User: The target is an SCP2 sterol-binding domain-containing protein from Chloroflexota, possibly just one domain of it, and the binder is a nanobody. How does the starting design sit?

Target: MPTIKQLFEWMPQYANEAAIQGVTKTIQFNVTGDDEGQYYIQVADGKVDTGEGAIENPDATITTPADVWLQITSGQLNGAVAYMTGKFKATGDLTVLMAMQNWFNMPGG

Starting design: QVQLVESVGGLVQPGDSLRLSCAASGPTFRIKIMAWFRQVPGKEREFVSHIDTGGSTYYADSVEGRFTISRDSAKRTVYLQMNTLAPEDTAAYYCAAARKSRYRFFSILAGISWGQGTLVTVSS

Expert: Mostly through CDR3. Numbering each chain sequentially, with no antibody scheme, binder Ile108 reaches a hydrophobic pocket of target Phe29, Ile62, Trp69, Phe88 and Met100. Binder residues 103 to 106 and 109 spread around it, while Ala98, Ile112 and residues from CDR1, CDR2 and the framework meet the target helix carrying Ala80 to Thr85. Every structure and binding outcome here is computed rather than measured.

User: Evaluate binder leucine in place of Ile108, aspartate in place of Ala110 and phenylalanine in place of Ile112: better, worse or equivalent?

Expert: Predicted equivalent. Leu108 keeps the pocket and adds target Ile72, Asp110 meets target Gln101 as alanine does, and Phe112 adds target Met98. Binder Ala98 loses target Met84. The starting design remains the incumbent.

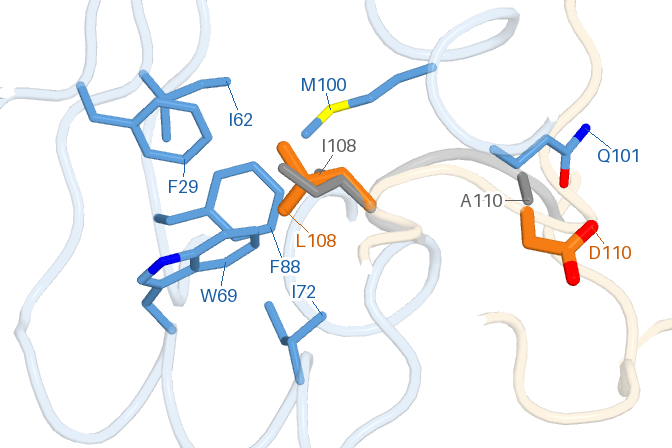
Leu108 and Asp110 near target Trp69, Phe88 and Gln101, with old side chains gray, new ones orange and target residues blue. Dashes in these pictures mark polar contacts in a single prediction; some don't hold up in repeat predictions, and the text doesn't count them.

User: Would ordering glycine in place of Phe105 with proline in place of Leu109 give me a better binder?

Expert: No, a far worse one by prediction, with no reliable placement. In the incumbent, Phe105 covers target Tyr14, Met106 and Pro107, and Leu109 lies against target Tyr83, Leu94, Leu97 and Met98. Glycine removes a ring and proline constrains the backbone; either could be responsible.

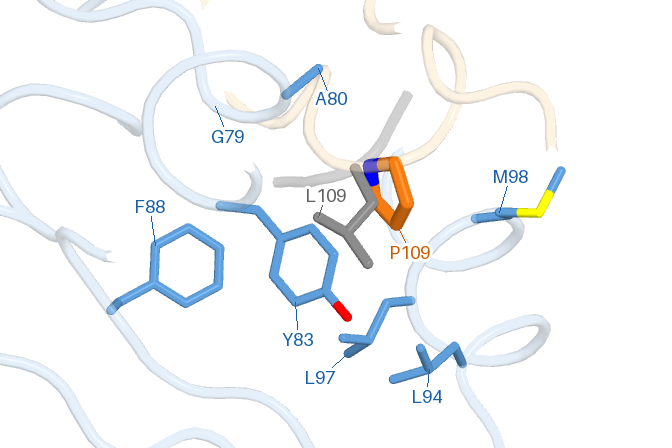
Proline in place of Leu109, near target Tyr83, Leu94, Leu97 and Met98.

User: Where do leucines in place of Phe106 and Ile108 stand relative to the incumbent?

Expert: Level in predicted binding, so neither is adopted. Leu106 retains target Met11 and Phe104 and adds Trp69 and Met100. Leu108 gains target Ile72 but gives up Phe29, Ile62 and Phe88. The hydrophobic contact seems simply to be redistributed.

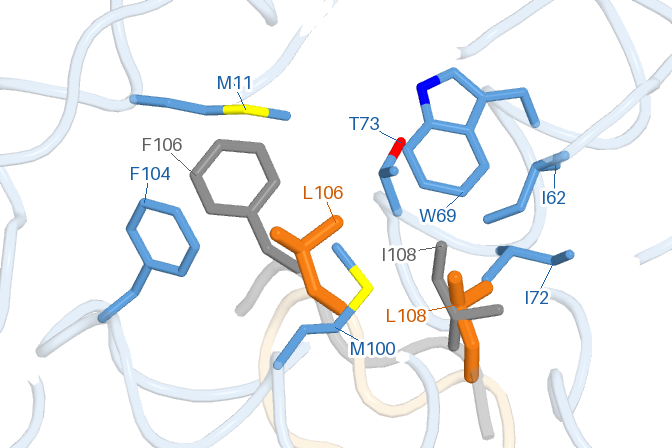
Leu106 and Leu108 among target Met11, Trp69, Met100 and Phe104.

User: Is binding gained or reduced with leucine in place of Ile108 and isoleucine in place of Gly111?

Expert: Sharply reduced in the prediction, which finds no dependable pose. In the incumbent, Gly111 only grazes target Ala80. Leu108 appears in both level designs, so suspicion falls on Ile111, which may crowd the helix or disturb a turn that needs glycine's flexibility.

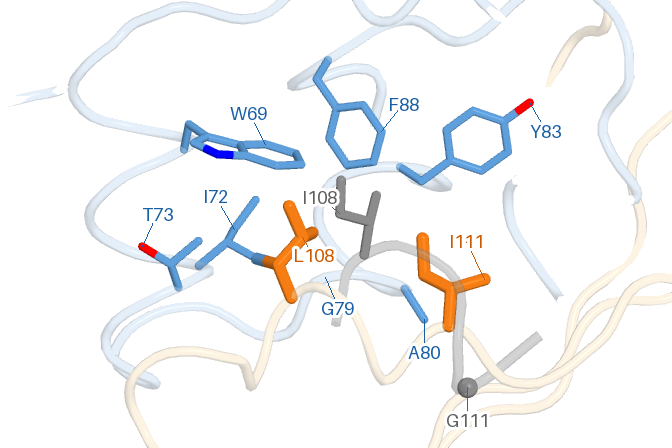
Leu108 and Ile111 with target Trp69, Ala80, Tyr83 and Phe88.

User: Give me a call on leucine in place of Ile108 alone: keep, cut or indifferent?

Expert: Indifferent; predicted binding is flat, and the incumbent stands. Leucine trades target Phe29 for Ile72 and preserves the backbone hydrogen bond to target Ala80. That strengthens the case against Ile111 in the previous design.

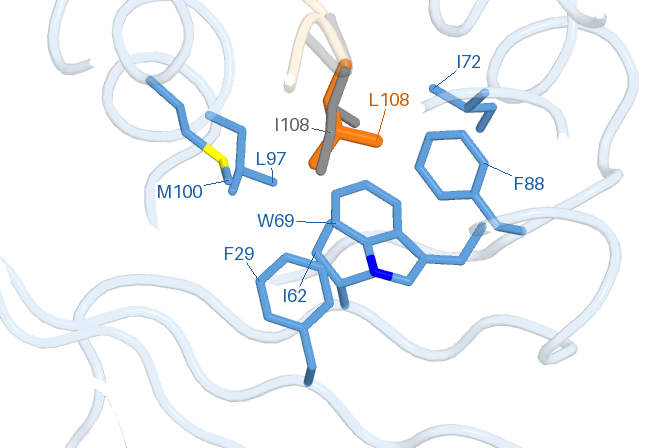
Leucine in place of Ile108, among target Ile62, Trp69, Ile72 and Phe88.

User: Is leucine in place of Phe106, by itself, deleterious?

Expert: No, it is predicted neutral and isn't carried forward. Leucine again adds target Trp69 and Met100. Nearby, binder Arg104 gains a hydrogen bond to target Asn102, while binder Phe105 shifts from target Tyr14 and Pro107 to Leu7 and Met11. Position 106 apparently needs no aromatic ring.

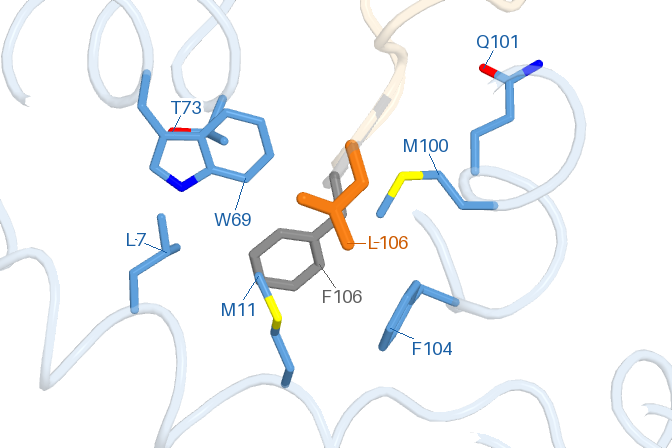
Leucine in place of Phe106, near target Met11, Trp69, Met100 and Phe104.

User: Evaluate leucine in place of Ile33, with isoleucines in place of Phe106 and Gly111.

Expert: A much worse binder by prediction, without a trustworthy pose. In the incumbent, Ile33 touches target Met84 and Phe106 touches target Met11 and Phe104. Ile111 is again a suspect, though the other edits may contribute.

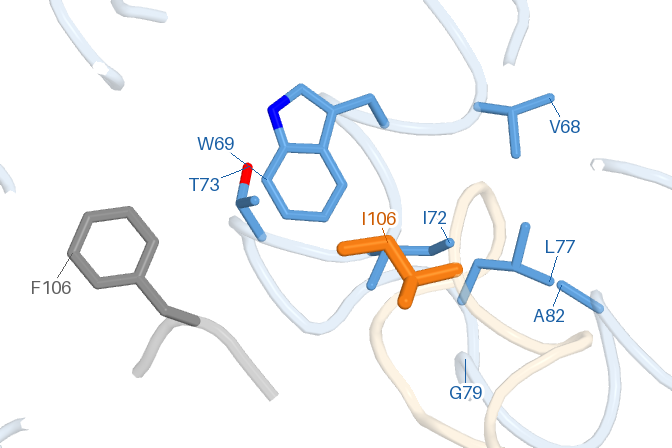
Isoleucine in place of Phe106, laid onto the incumbent's pose near target Trp69, Ile72 and Thr73.

User: Would glutamate in place of Ile33 with glycine in place of Ile112 give me a better binder?

Expert: No, a far worse one is predicted, and its position is unresolved. Both isoleucines meet target Met84, and Ile112 also covers target Ala80 and Tyr83. A charge beside this nonpolar surface and a missing side chain are both plausible costs.

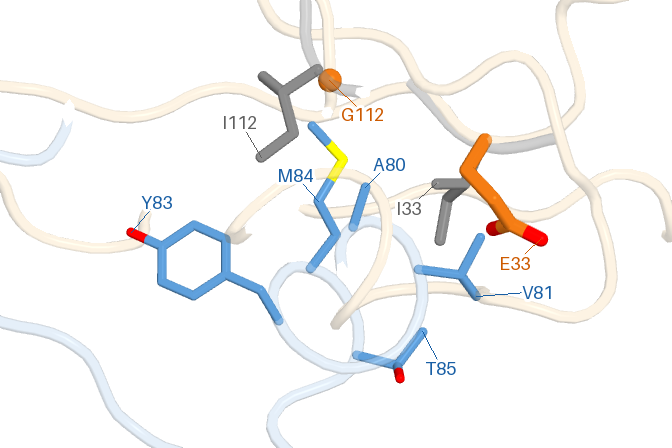
Glu33 and Gly112, laid onto the incumbent's pose beside target Ala80, Tyr83 and Met84.

User: Where does the design stand with threonine in place of Tyr103, valine in place of Phe105 and isoleucine in place of Leu109?

Expert: Behind the incumbent in predicted binding, with an uncertain pose. The edits remove the tyrosine that hydrogen-bonds to the backbone of target Thr73, shrink the side chain over target Met106 and reshape the one beside target Leu97. Their effects can't be separated.

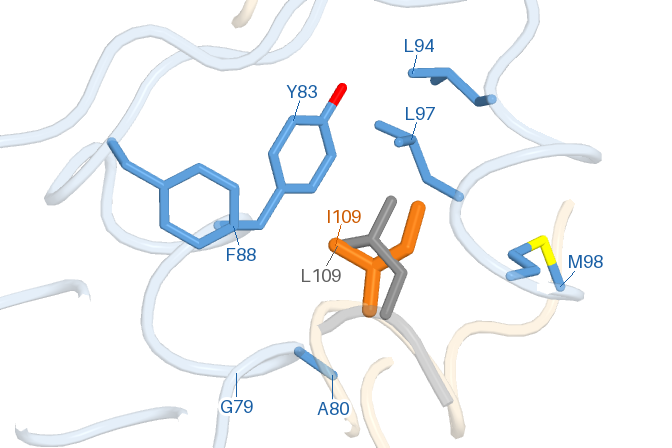
Isoleucine in place of Leu109, near target Tyr83, Leu94, Leu97 and Met98.

User: Is binding gained or reduced with leucines in place of Ala98, Phe106 and Ile108?

Expert: Gained, by prediction, and this design becomes the incumbent with all three edits. The 106 and 108 pair is level without Leu98, so Leu98 makes the difference, at least in their company. It meets the same target Ala80, Val81 and Met84 as alanine, probably filling the space more fully.

The interface shifts too. Binder Phe47 now reaches target Met84, Thr85 and Gly86, and Leu106 gains a backbone hydrogen bond with target Gln101, while Leu108 loses its bond with target Ala80.

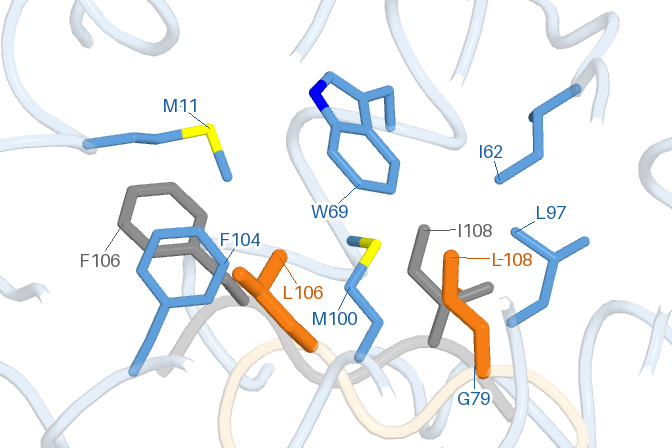
Leu106 and Leu108 near target Trp69, Gly79, Met100 and Phe104.

User: Keep, cut or indifferent on asparagine in place of Tyr103?

Expert: Indifferent; computed binding is flat, so tyrosine stays. In this incumbent it hydrogen-bonds to the backbone of target Ile72. Asparagine bonds to the backbone of target Gly75 instead and touches target Asn78, suggesting that a smaller polar group can serve here.

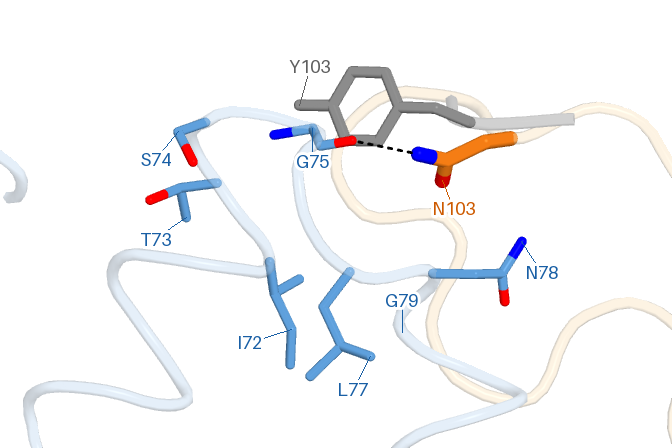
Asparagine in place of Tyr103, near target Ile72, Gly75 and Asn78.

User: Is tyrosine in place of Phe105 deleterious?

Expert: No, it is neutral in the prediction, and phenylalanine stays. Tyrosine holds target Thr73 and Met106, loses target Phe104 and Pro107, and makes no new hydrogen bond to the target.

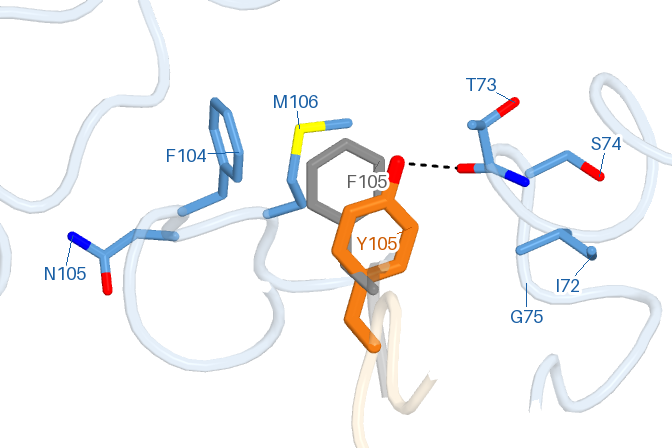
Tyrosine in place of Phe105, near target Thr73, Phe104 and Met106.

User: Evaluate leucine in place of His50.

Expert: A far worse binder by prediction, with no convincing placement. This CDR2 histidine touches only target Thr85, which hardly explains so large a loss. Its flat, polar ring may suit that threonine or support the binder's own structure.

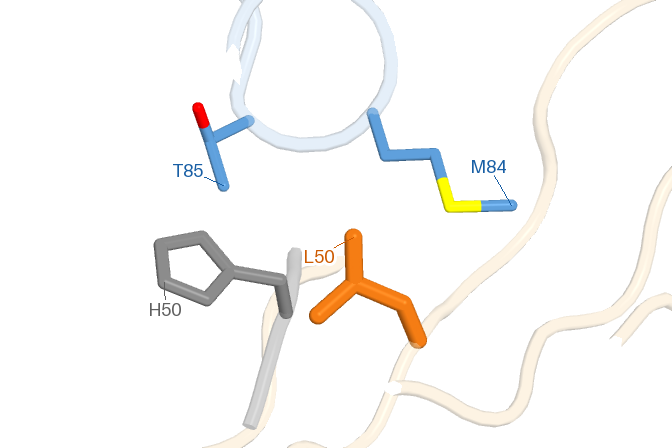
Leucine in place of His50, beside target Met84 and Thr85.

User: Would ordering glycine in place of Leu106 with valine in place of Leu108 improve on the incumbent?

Expert: No, predicted binding is much worse and no pose is reliable. Both leucines lie against target Trp69 and Met100. Shrinking them together probably leaves the pocket underfilled, though neither edit is isolated.

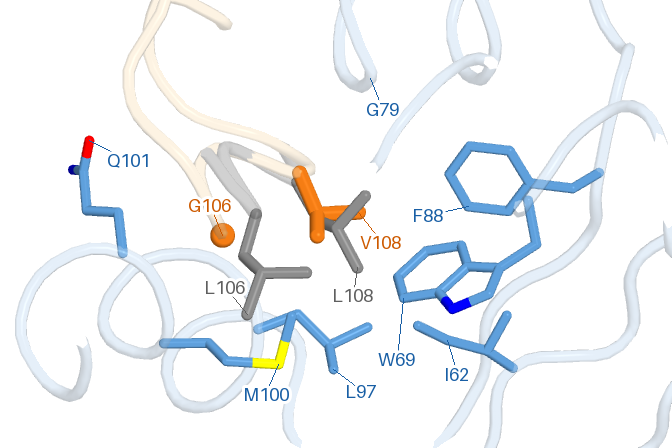
Gly106 and Val108 near target Trp69, Phe88 and Met100.

User: Where does aspartate in place of Arg104 with serine in place of Leu106 stand?

Expert: Far behind the incumbent, as modelled. Ser106 keeps the backbone bond to target Gln101 but loses target Trp69. Asp104 meets target Met106, whereas arginine brushes target Gln101, and binder Ser107 loses its hydrogen bond to that glutamine. A small polar residue in the pocket is a plausible cost, and so is the charge reversal.

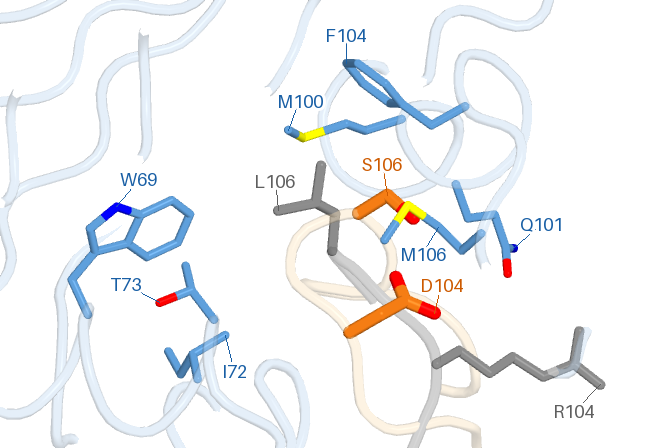
Asp104 and Ser106 near target Trp69, Gln101, Phe104 and Met106.

User: Is binding gained or reduced with isoleucine in place of Leu108?

Expert: Neither; it is predicted to be about unchanged, so leucine stays. Isoleucine exchanges target Ile72 for Ile62 and Leu97 while retaining Trp69, Phe88 and Met100. The pocket again seems to accept either isomer.

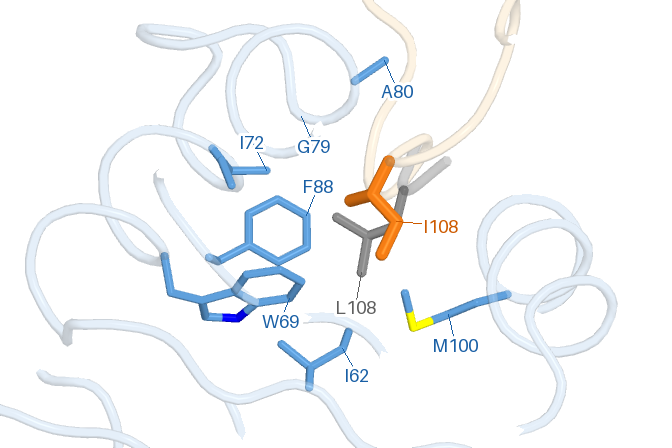
Isoleucine in place of Leu108, among target Ile62, Trp69, Phe88 and Met100.

User: Give me a call on threonine in place of Ser101 with aspartate in place of Ala110.

Expert: Keep both; predicted binding improves, making this the incumbent. Asp110 hydrogen-bonds to target Gln101, which alanine only skims. Binder Arg104 also bonds to that glutamine, while binder Ser107 lets go. Thr101 lightly touches target Asn78, where serine has no consistent contact.

The rearranged hydrogen bonds could explain the gain, but neither edit is tested alone, and Asp110 also appears in an earlier level design, without that bond.

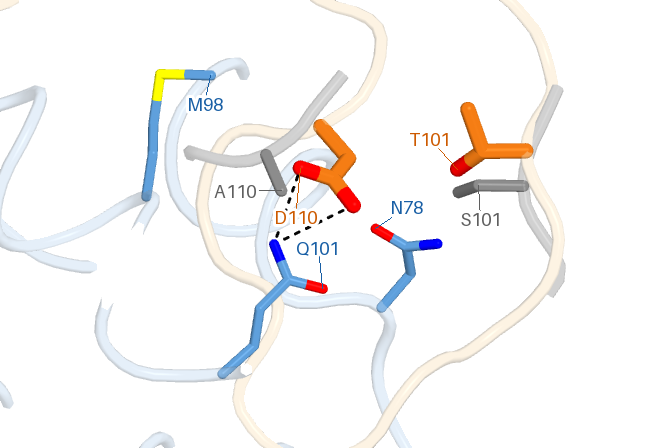
Thr101 and Asp110 with target Asn78, Met98 and Gln101.

User: On this incumbent, is tyrosine in place of Phe105 deleterious?

Expert: No, it is again predicted neutral and isn't adopted. Both rings contact target Thr73, Phe104, Met106 and Pro107, although binder Leu106 loses target Met100. The hydroxyl appears to add nothing.

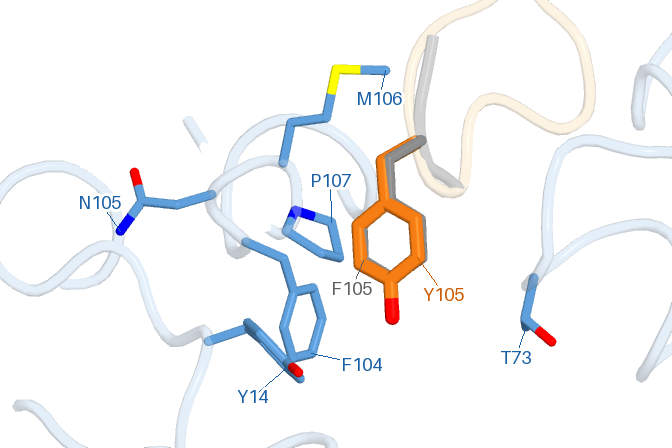
Tyrosine in place of Phe105, near target Thr73, Phe104, Met106 and Pro107.

User: Evaluate phenylalanine in place of Leu109.

Expert: A better binder by prediction, and the new incumbent. The ring keeps target Tyr83 and Met98 and exchanges Leu94 for Ala90 and Leu97, while binder Leu108 loses target Met100. This edit is isolated, and the likely explanation is that a larger, flat side chain fills this hydrophobic recess better.

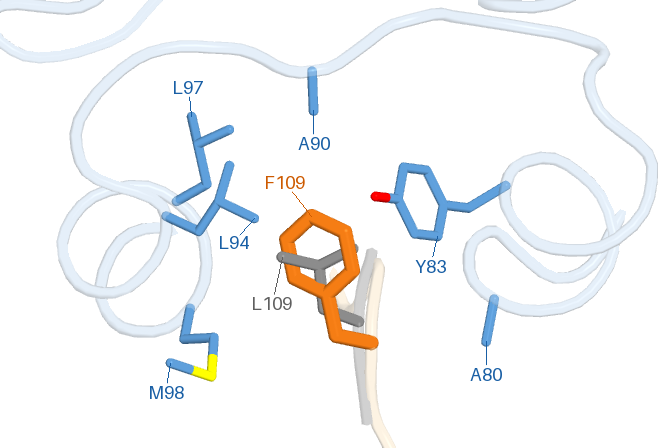
Phenylalanine in place of Leu109, among target Tyr83, Ala90, Leu97 and Met98.

User: Which design is best overall?

Expert: That one, carrying binder Leu98, Thr101, Leu106, Leu108, Phe109 and Asp110. Its predicted binding is far better than the starting design's, and its interface is modelled with confidence.

Final design: QVQLVESVGGLVQPGDSLRLSCAASGPTFRIKIMAWFRQVPGKEREFVSHIDTGGSTYYADSVEGRFTISRDSAKRTVYLQMNTLAPEDTAAYYCAALRKTRYRFLSLFDGISWGQGTLVTVSS

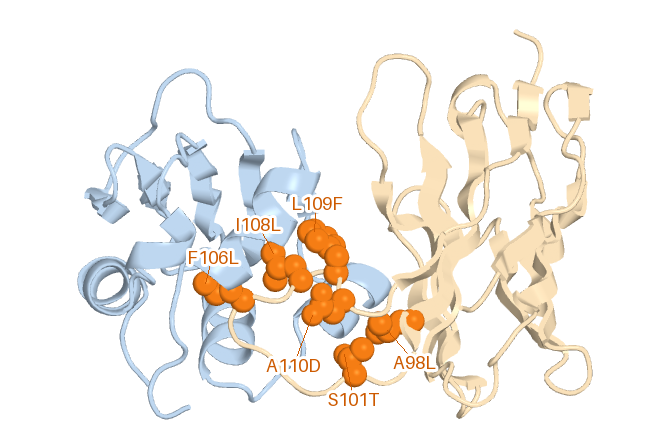
The final complex, with the target pale blue, the binder pale orange and side chains that differ from the start as orange spheres.

User: What does this target want from a binder?

Expert: The predictions favor a CDR3 that fills its hydrophobic surfaces. That means leucine or phenylalanine at binder position 106 and leucine or isoleucine at 108, around target Trp69; phenylalanine at 109, against target Tyr83, Leu97 and Met98; and leucine at 98, on target Ala80, Val81 and Met84.

At the edges, they accept tyrosine or asparagine at binder position 103 for a backbone hydrogen bond, and either phenylalanine or tyrosine at 105. They favor Thr101 and Asp110 as a pair, with binder Arg104 available to bond to target Gln101.

They argue against leucine in place of His50 and bulk in place of Gly111. Less certainly, since these edits come only in combinations, they disfavor small residues at binder positions 105, 106, 108 and 112, proline at 109, and acidic residues at 33 and 104.